# A nanobody against a Solirubrobacterales YceI family protein

The starting design was a 118-residue nanobody, modelled against a YceI family protein from Solirubrobacterales. All structures and binding outcomes here were predicted by computer, and none was measured in an assay.

Target: MSQNFGPDNASLTIRTGRTGGAAKAGHDLVIEVESWQATLDPEAQPALTLTADARSLRVLDGHGGIKSLSEGDKTDIKKTIDKEVLKGCDIEFRSSDVQETPGGLSVRGELTLNGKQSPVTFDLATAEGGRVHGSATVTQSAFGMKPYSALFGALKVADDVEVAIDTKAG

Starting design: QVQLVETGGGLVQPGGSLKLSCAASGSISSINVTGWYRQAPGKQRELVATMFPGGYIYSEDSVKGRFTISRDNAKNTVYLQMNSLKPEDTAVYYCNAGNLYGRSPQYWGQGTQVTVSS

Modelled complex:
Amino acid sequence: MSQNFGPDNASLTIRTGRTGGAAKAGHDLVIEVESWQATLDPEAQPALTLTADARSLRVLDGHGGIKSLSEGDKTDIKKTIDKEVLKGCDIEFRSSDVQETPGGLSVRGELTLNGKQSPVTFDLATAEGGRVHGSATVTQSAFGMKPYSALFGALKVADDVEVAIDTKAG
Amino acid sequence: QVQLVETGGGLVQPGGSLKLSCAASGSISSINVTGWYRQAPGKQRELVATMFPGGYIYSEDSVKGRFTISRDNAKNTVYLQMNSLKPEDTAVYYCNAGNLYGRSPQYWGQGTQVTVSS
């Protein structure tokens, strides 16, 4: 049976890391995608689809650094993501192969990001009541993106970012 | 707009010291990171030291223990105290100021030459 997910019943989050010689001064970010939808039907082809609005990101939190992120900092980060990183690109995932596993599903498919397509493989854990959680690593350079960099490379966003989907508790 | 003016460069013998100054003026309210960079002939510009929000200081390994960045907020001036200078420190030194989160453009000074030679 088809299951539909979106911000009302699940969270879609992006976790970024930091690299470079000055990484201690930077923050690992937790970012929520506020406008998105996904459909999971293991009997359909594609069995899993997802679309997201590239301009619907909101910085929830920043971990690390010397000083906590202010609300103004979070706003500035979002503006930079919209202007310099994602630029309103289309974001779409379509599965090509979904196989049952003891804990849920193994998913393979194509992610469209920054006008490019690249394969992504990840596991989804499934449970009663239609509950789902899983995460995938998205490598920015595989989509021709350059991770955001400051201070001539001394402080960078890590090339790999974690994207996670989790159903909300009812 | 922000204007940055470096002073304090010059010729010095190995083992000597210099103190660079970077005076900032103009619309500085969005500036939250300042630092020093250098560019030797034939090399890429590189970070030397920077001061982050909250006062954390980062210095590249090649200058750690020898160079100290500091700030005088009343004068809107950032300093680089350079001690135990070596010939490999010879470069044009640039001041940079900006916003760590990308809200404002990065601003550069015109640079000041530091030459370490016998």

Numbering is sequential along each chain and follows no antibody scheme.

The nanobody sat across a patch of loops and helices. Its framework residues Tyr37, Arg45 and Trp108 surrounded target Phe152. In CDR2, Thr50 and Phe52 met target Leu151, while Phe52, Tyr56 and Tyr58 together covered target Gly21, Ala22, Lys24, Ala25 and Ile66. In CDR3, Tyr101 lay against target Leu69, Asp73 and Ile77, with a hydrogen bond from its backbone to Thr80, and Arg103 formed a salt bridge with target Asp76.

Each round changed two binder residues in the working design, the best one up to that point.

## 1. Tyr58→Asp and Arg103→Asn

This pair scored far below the starting design and was dropped. The model could not place the variant reliably, so there were no new contacts to interpret. Losing both the aromatic cover over target Gly21 and Ala22 and the charge pairing with target Asp76 may have removed too much support.

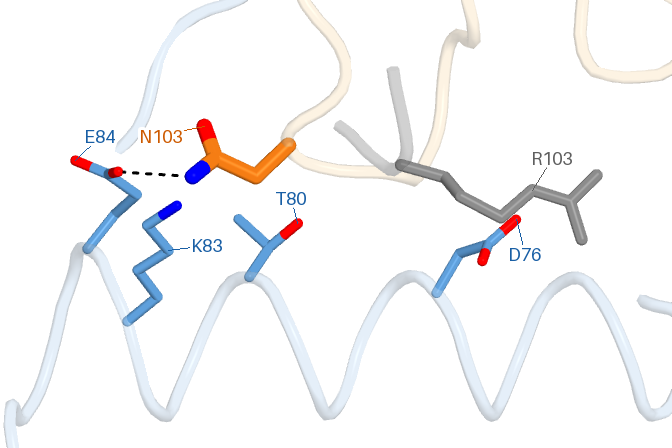
Arg103→Asn near target Asp76, Thr80, Lys83 and Glu84, with the old side chain gray, the new one orange and target residues blue. Here and below, any dashes link polar atoms that lie close in one sampled model; the text follows the consensus of the predictions, so the two can differ.

## 2. Pro53→Glu and Gly98→Gln

The variant outperformed the start in silico and became the working design. In CDR2, Pro53 had only grazed target Ile66 and Lys67, whereas Glu53 lay against Lys67 and formed a salt bridge. In CDR3, Gln98 brushed target Leu151, which Gly98 had not steadily reached, and binder Leu100 also gained contact there. Either the charge pair or the fuller hydrophobic cover could have helped.

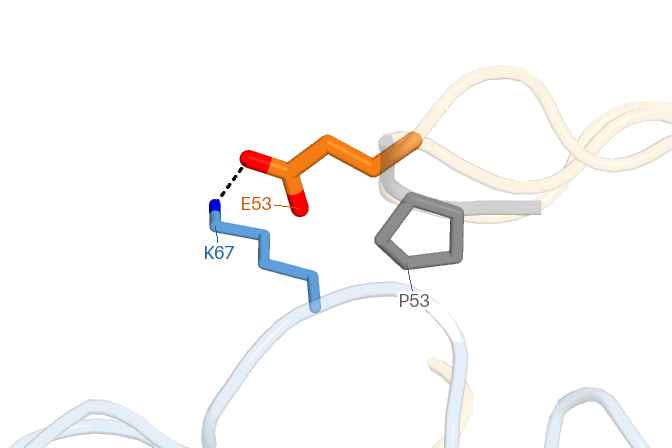
Pro53→Glu beside target Lys67.

## 3. Phe52→Leu and Tyr58→Trp

These changes were predicted to impair binding severely and were not kept. Leu52 still met target Ala25 but lost Leu151. Trp58 stayed over target Gly21 and Ala22 and added a hydrogen bond to the Gly21 backbone, but gave up Ala154. The new bond apparently could not make up for the lost nonpolar contacts.

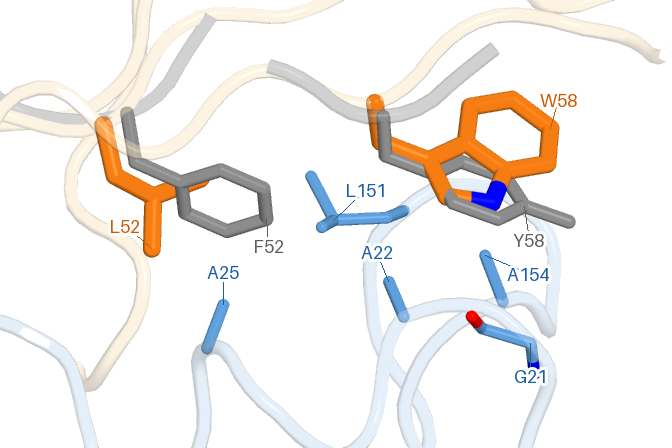
Tyr58→Trp and Phe52→Leu with target Gly21, Ala22, Ala25, Leu151 and Ala154.

## 4. Leu100→Phe and Arg103→Thr

The result scored about level with the working design, which stayed in place. Phe100 kept target Leu155 but lost Leu151. Arg103, by now paired with target Glu84, gave way to a threonine that touched Thr80 and Lys83. That salt bridge therefore seemed dispensable here, unless the phenylalanine offset its loss.

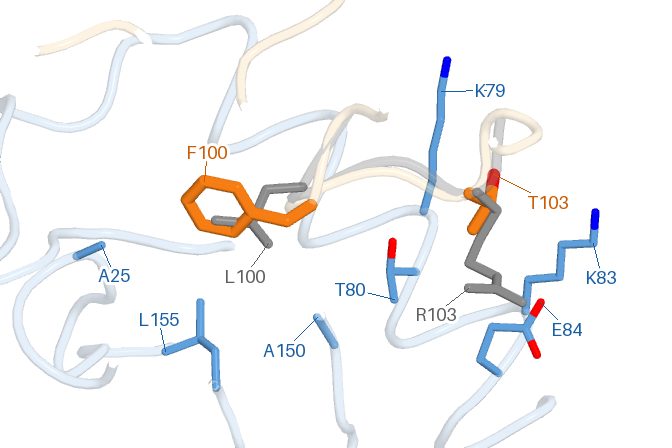
Arg103→Thr and Leu100→Phe among target Ala25, Lys79, Thr80, Lys83, Glu84, Ala150 and Leu155.

## 5. Tyr56→Arg and Leu100→Tyr

This variant was far inferior by the score and was discarded. Arg56 met the same target residues as tyrosine had: Lys24, Ala25 and Ile66. Tyr100 retained target Leu151 and Leu155 while adding hydrogen bonds to the Ala25 backbone and to Tyr148, and binder Tyr101 gained one to target His27. The contacts did not explain the drop, although a positive charge beside target Lys24 may have been costly.

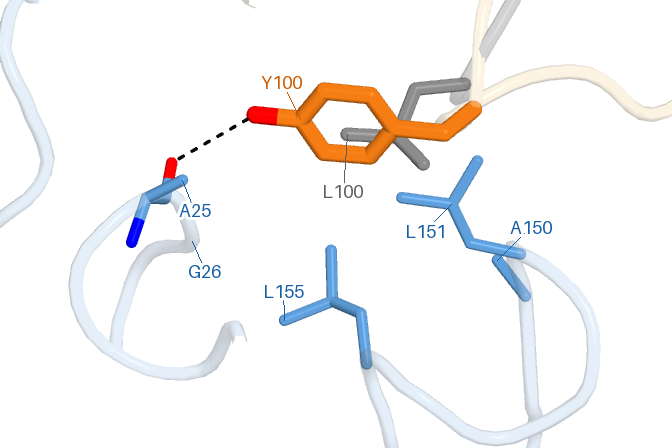
Leu100→Tyr with target Ala25, Gly26, Ala150, Leu151 and Leu155.

## 6. Gly54→Glu and Tyr56→Pro

The pair underperformed in silico, leaving the working design unchanged. Glu54 lost the faint contact that glycine had made with target Ile66. Pro56 only skimmed target Lys24 and let go of Ala25 and Ile66. Both changes restrict the backbone and may have reshaped the tip of CDR2.

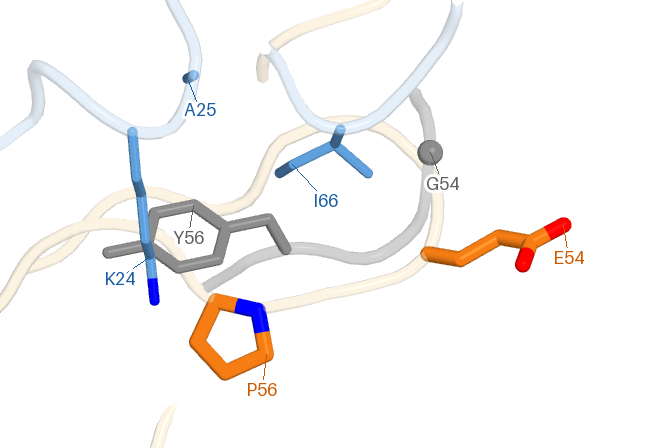
Tyr56→Pro and Gly54→Glu near target Lys24, Ala25 and Ile66.

## 7. Tyr56→Asp and Leu100→Val

Predicted binding improved, and both changes were carried forward. Asp56 left target Lys24, kept Ala25 and Ile66, reached Gly65 and formed a hydrogen bond to the Ile66 backbone. A short carboxylate is well suited to accepting such a bond from an exposed loop.

Val100 kept target Leu151, traded Leu155 for Ala150 and bonded through its backbone to Tyr148. Binder Tyr101 gained a hydrogen bond to target His27, while binder Glu53 came close to the like charge of target Asp73. Neither change could be credited alone.

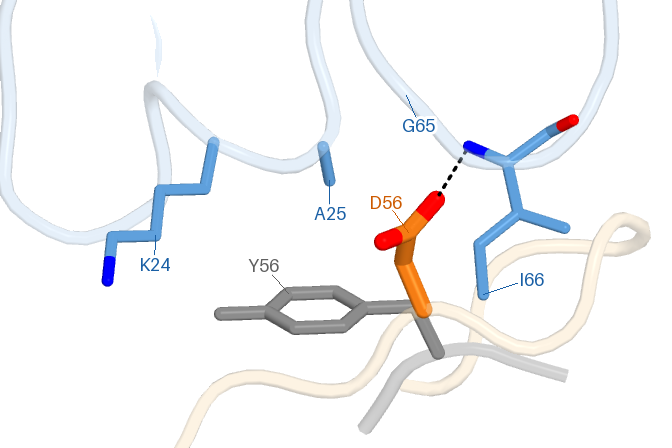
Tyr56→Asp with target Lys24, Ala25, Gly65 and Ile66.

## 8. Tyr58→Thr and Tyr101→Trp

The variant fell far below the working design by the score and was set aside. Thr58 reached only target Ala22, losing Gly21 and Ala154. Trp101 kept the tyrosine's helix contacts and added target Asp76, but lost the hydrogen bond to His27. Binder Arg103 paired with target Asp76 again, close to the positive Lys79. Reduced cover at position 58 was one plausible cause.

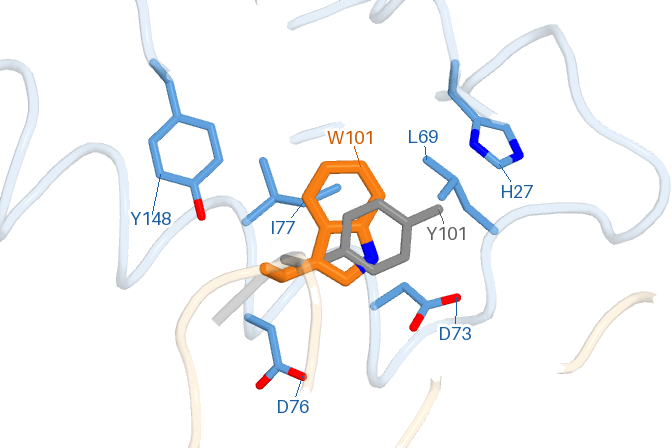
Tyr101→Trp among target His27, Leu69, Asp73, Asp76, Ile77 and Tyr148.

## 9. Val100→Leu and Gly102→Leu

This pair outperformed the working design in silico by a wide margin and replaced it. The restored Leu100 again spanned target Leu151 and Leu155, giving up Ala150 and the bond to Tyr148. Leu102 rested against target Asp76, where glycine had made only glancing contact with Asp76 and Thr80.

Binder Glu53 was no longer close to target Asp73, and binder Tyr101 lost its bond to target His27. Fuller packing and less repulsion may have outweighed the lost hydrogen bonds.

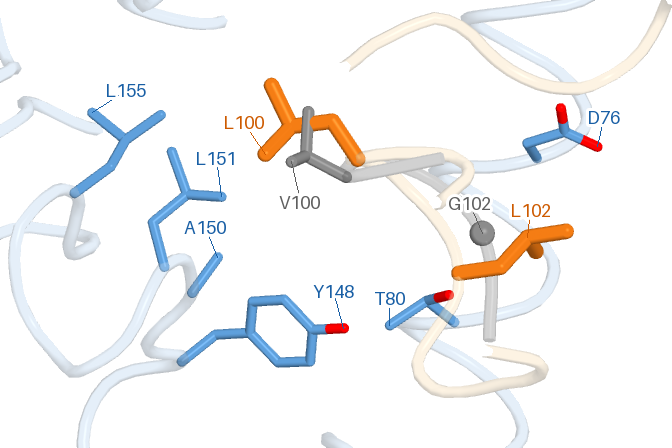
Val100→Leu and Gly102→Leu with target Asp76, Thr80, Tyr148, Ala150, Leu151 and Leu155.

## 10. Phe52→Ile and Tyr101→Lys

The changes were predicted to weaken binding greatly and were rejected. No dependable binding orientation emerged. Phe52 had bridged target Ala25 and Leu151, and Tyr101 had covered target Leu69, Asp73, Asp76 and Ile77. Lysine might seem a match for those aspartates, but it lacks a broad face for the neighboring hydrophobic residues. Removing both rings left their separate contributions unknown.

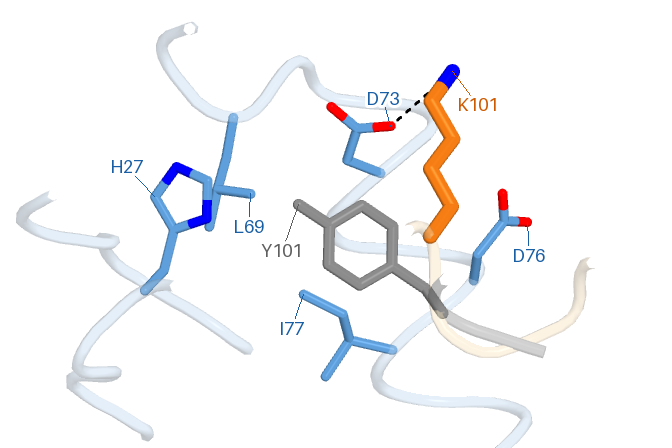
Tyr101→Lys near target His27, Leu69, Asp73, Asp76 and Ile77.

## 11. Asp56→Ile and Leu100→Lys

This variant underperformed badly in silico and went no further. Ile56 touched target Ala25, Gly65 and Ile66 but could not reproduce the aspartate's hydrogen bond. Lys100 bonded to the target Ala25 backbone and abandoned Leu151 and Leu155, while binder Phe52 picked up target Ala22. The swap of polar and nonpolar character probably suited neither site.

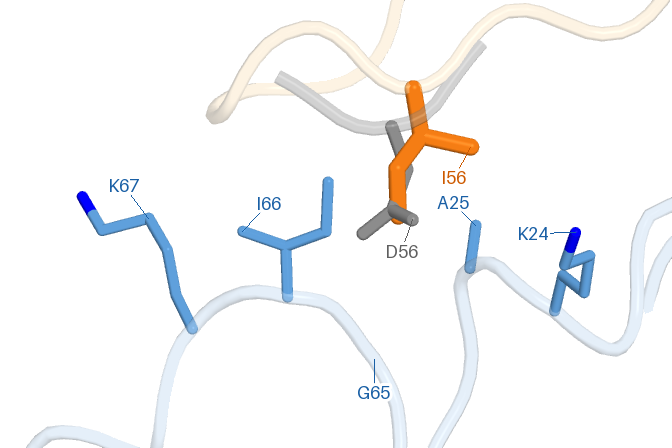
Asp56→Ile with target Lys24, Ala25, Gly65, Ile66 and Lys67.

## 12. Asp56→Pro and Gln98→Asn

The pair was inferior by the score and was not adopted. Pro56 lost the bond to target Ile66 and merely brushed Lys24, and the shorter Asn98 no longer reached target Leu151.

CDR2 also shifted. Phe52 left target Ala25 and Leu151 for Lys67, and Glu53 lost its salt bridge, while Thr50 and Ile57 took over Leu151 and Ala25 respectively. As in round 6, proline may have distorted the loop.

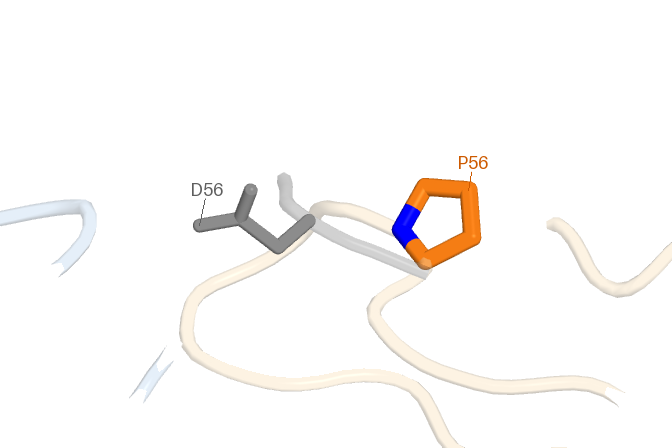
Asp56→Pro, with the old binder laid onto the new pose and no target residue close enough to draw.

## 13. Asp56→Leu and Arg103→Pro

The variant scored below the working design, which was retained. Leu56 contacted target Lys24, Ala25 and Ile66 without the hydrogen bond to the Ile66 backbone. Pro103 kept target Glu84 but exchanged Tyr148 for Thr80. The result again suggested that nonpolar contact at position 56 did not replace the aspartate's bond, though the proline may have contributed.

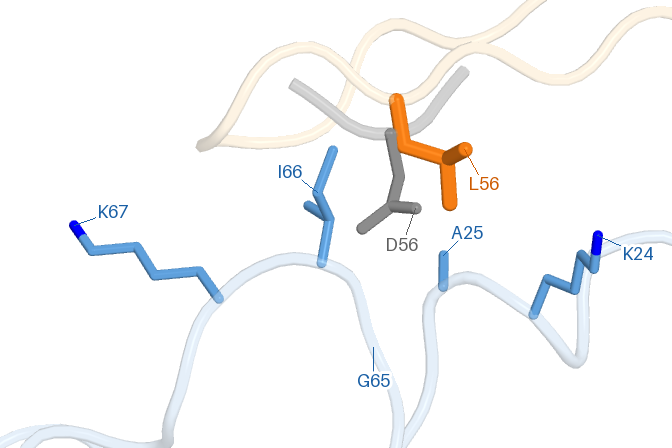
Asp56→Leu beside target Lys24, Ala25, Gly65, Ile66 and Lys67.

## 14. Gly54→Asn and Asn99→Arg

These changes were predicted to impair binding sharply and were dropped. Arg99 turned a hydrogen bond with target Asp76 into a salt bridge, and Asn54 settled against target Lys67. However, binder Glu53 lost Lys67 entirely and approached target Asp73. New contacts from binder Thr50 to target Leu151 and from the Leu100 backbone to target Tyr148 did not rescue the score. A side chain at position 54 may have displaced its neighbor.

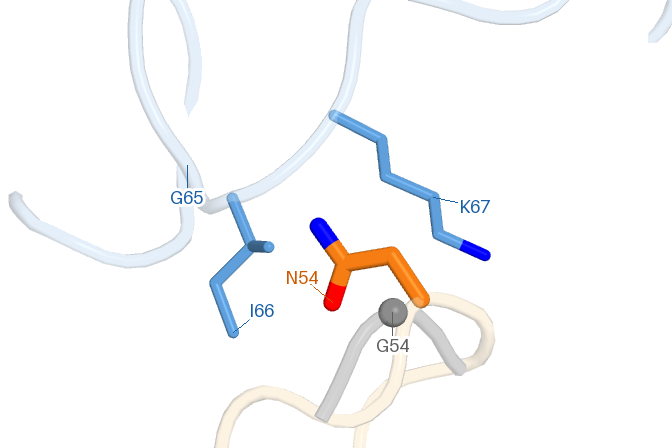
Gly54→Asn near target Gly65, Ile66 and Lys67.

## 15. Phe52→Tyr and Arg103→His

The result was far inferior by the score, and neither change was kept. Tyr52 preserved the contacts with target Ala25 and Leu151. His103 held target Glu84 and Tyr148 and added hydrogen bonds to Glu84 and the Ser149 backbone, while the binder's Leu100 backbone bonded to Tyr148. Nothing in these contacts accounted for the loss, though burying a hydroxyl at position 52 could have carried a cost.

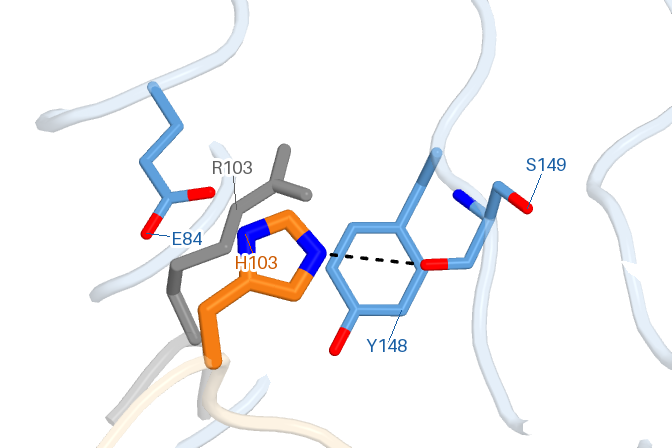
Arg103→His with target Glu84, Tyr148 and Ser149.

## 16. Asn32→Ser and Arg103→Ser

This pair scored far below the working design and was discarded. In CDR1, Ser32 lost the asparagine's slight contact with target Asp73. Ser103 formed a hydrogen bond to target Glu84 but no longer lay against it or Tyr148. Binder Tyr101 regained target His27, while binder Asp56 lost its bond to target Ile66. The cost may thus have arisen partly away from the changed positions.

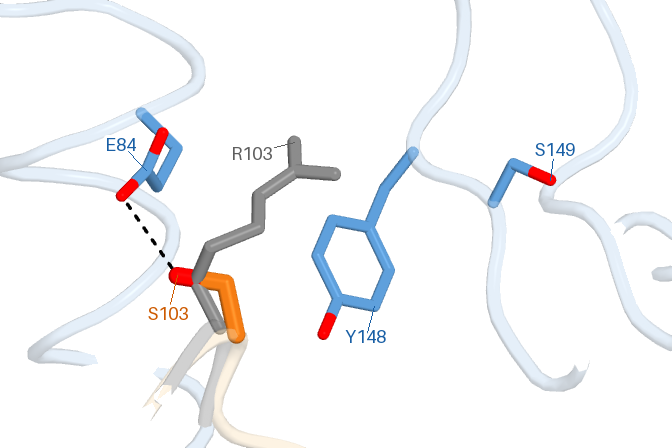
Arg103→Ser near target Glu84, Tyr148 and Ser149.

## 17. Phe52→Asp and Arg103→Ser

The variant heavily underperformed in silico and was not taken forward. Asp52 lost target Leu151 and only grazed Lys24 and Ala25, and binder Asp56 moved from target Ala25 to Lys24. Ser103 again bonded to target Glu84, and binder Tyr101 to target His27. A carboxylate was probably a poor fit between two nonpolar residues, but the serine shared with round 16 could also have been responsible.

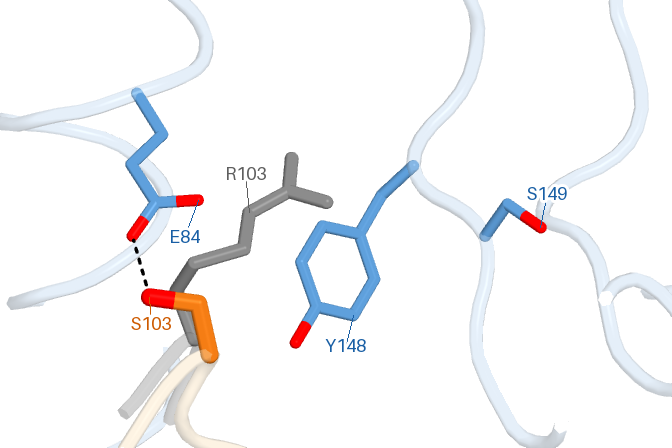
Arg103→Ser with target Glu84, Tyr148 and Ser149.

## The final design and what the target favors

The design from round 9 was the best overall, scoring far above the start with a confidently predicted interface. It carried Pro53→Glu, Tyr56→Asp, Gly98→Gln and Gly102→Leu, with position 100 back at leucine.

Final design: QVQLVETGGGLVQPGGSLKLSCAASGSISSINVTGWYRQAPGKQRELVATMFEGGDIYSEDSVKGRFTISRDNAKNTVYLQMNSLKPEDTAVYYCNAQNLYLRSPQYWGQGTQVTVSS

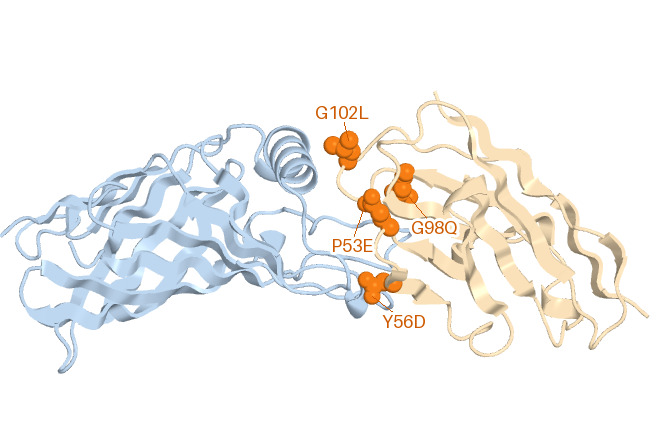
The whole final complex, with the target pale blue, the binder pale orange and side chains that differ from the start as orange spheres.

The predictions favored a hydrophobic core with a few well-placed polar groups, although paired changes made each position's role an inference. Binder Phe52 bridged target Ala25 and Leu151, Tyr58 covered target Gly21, Ala22 and Ala154, and Tyr101 lay against target Leu69 and the helix bearing Ile77. Every variant replacing one of these three rings scored far lower, even with another aromatic. Binder Tyr37, Arg45 and Trp108 held target Phe152 and were never varied.

In CDR2, the predictions favored Glu53 facing target Lys67, glycine at 54, and Asp56 bonding to the target Ile66 backbone. In CDR3, they favored a nonpolar residue at 100, with leucine against target Leu151 and Leu155, and Asn99 and Leu102 beside target Asp76. Arg103 lay against target Glu84 and Tyr148, and threonine was the only replacement there to appear in a variant that held level.

The computed results argued against proline, arginine or aliphatic residues at 56, lysine or tyrosine at 100, and changes that pulled binder Glu53 away from target Lys67. Extra hydrogen bonds often appeared in poorer variants, so the predictions favored preserving the nonpolar fit over adding polar contacts.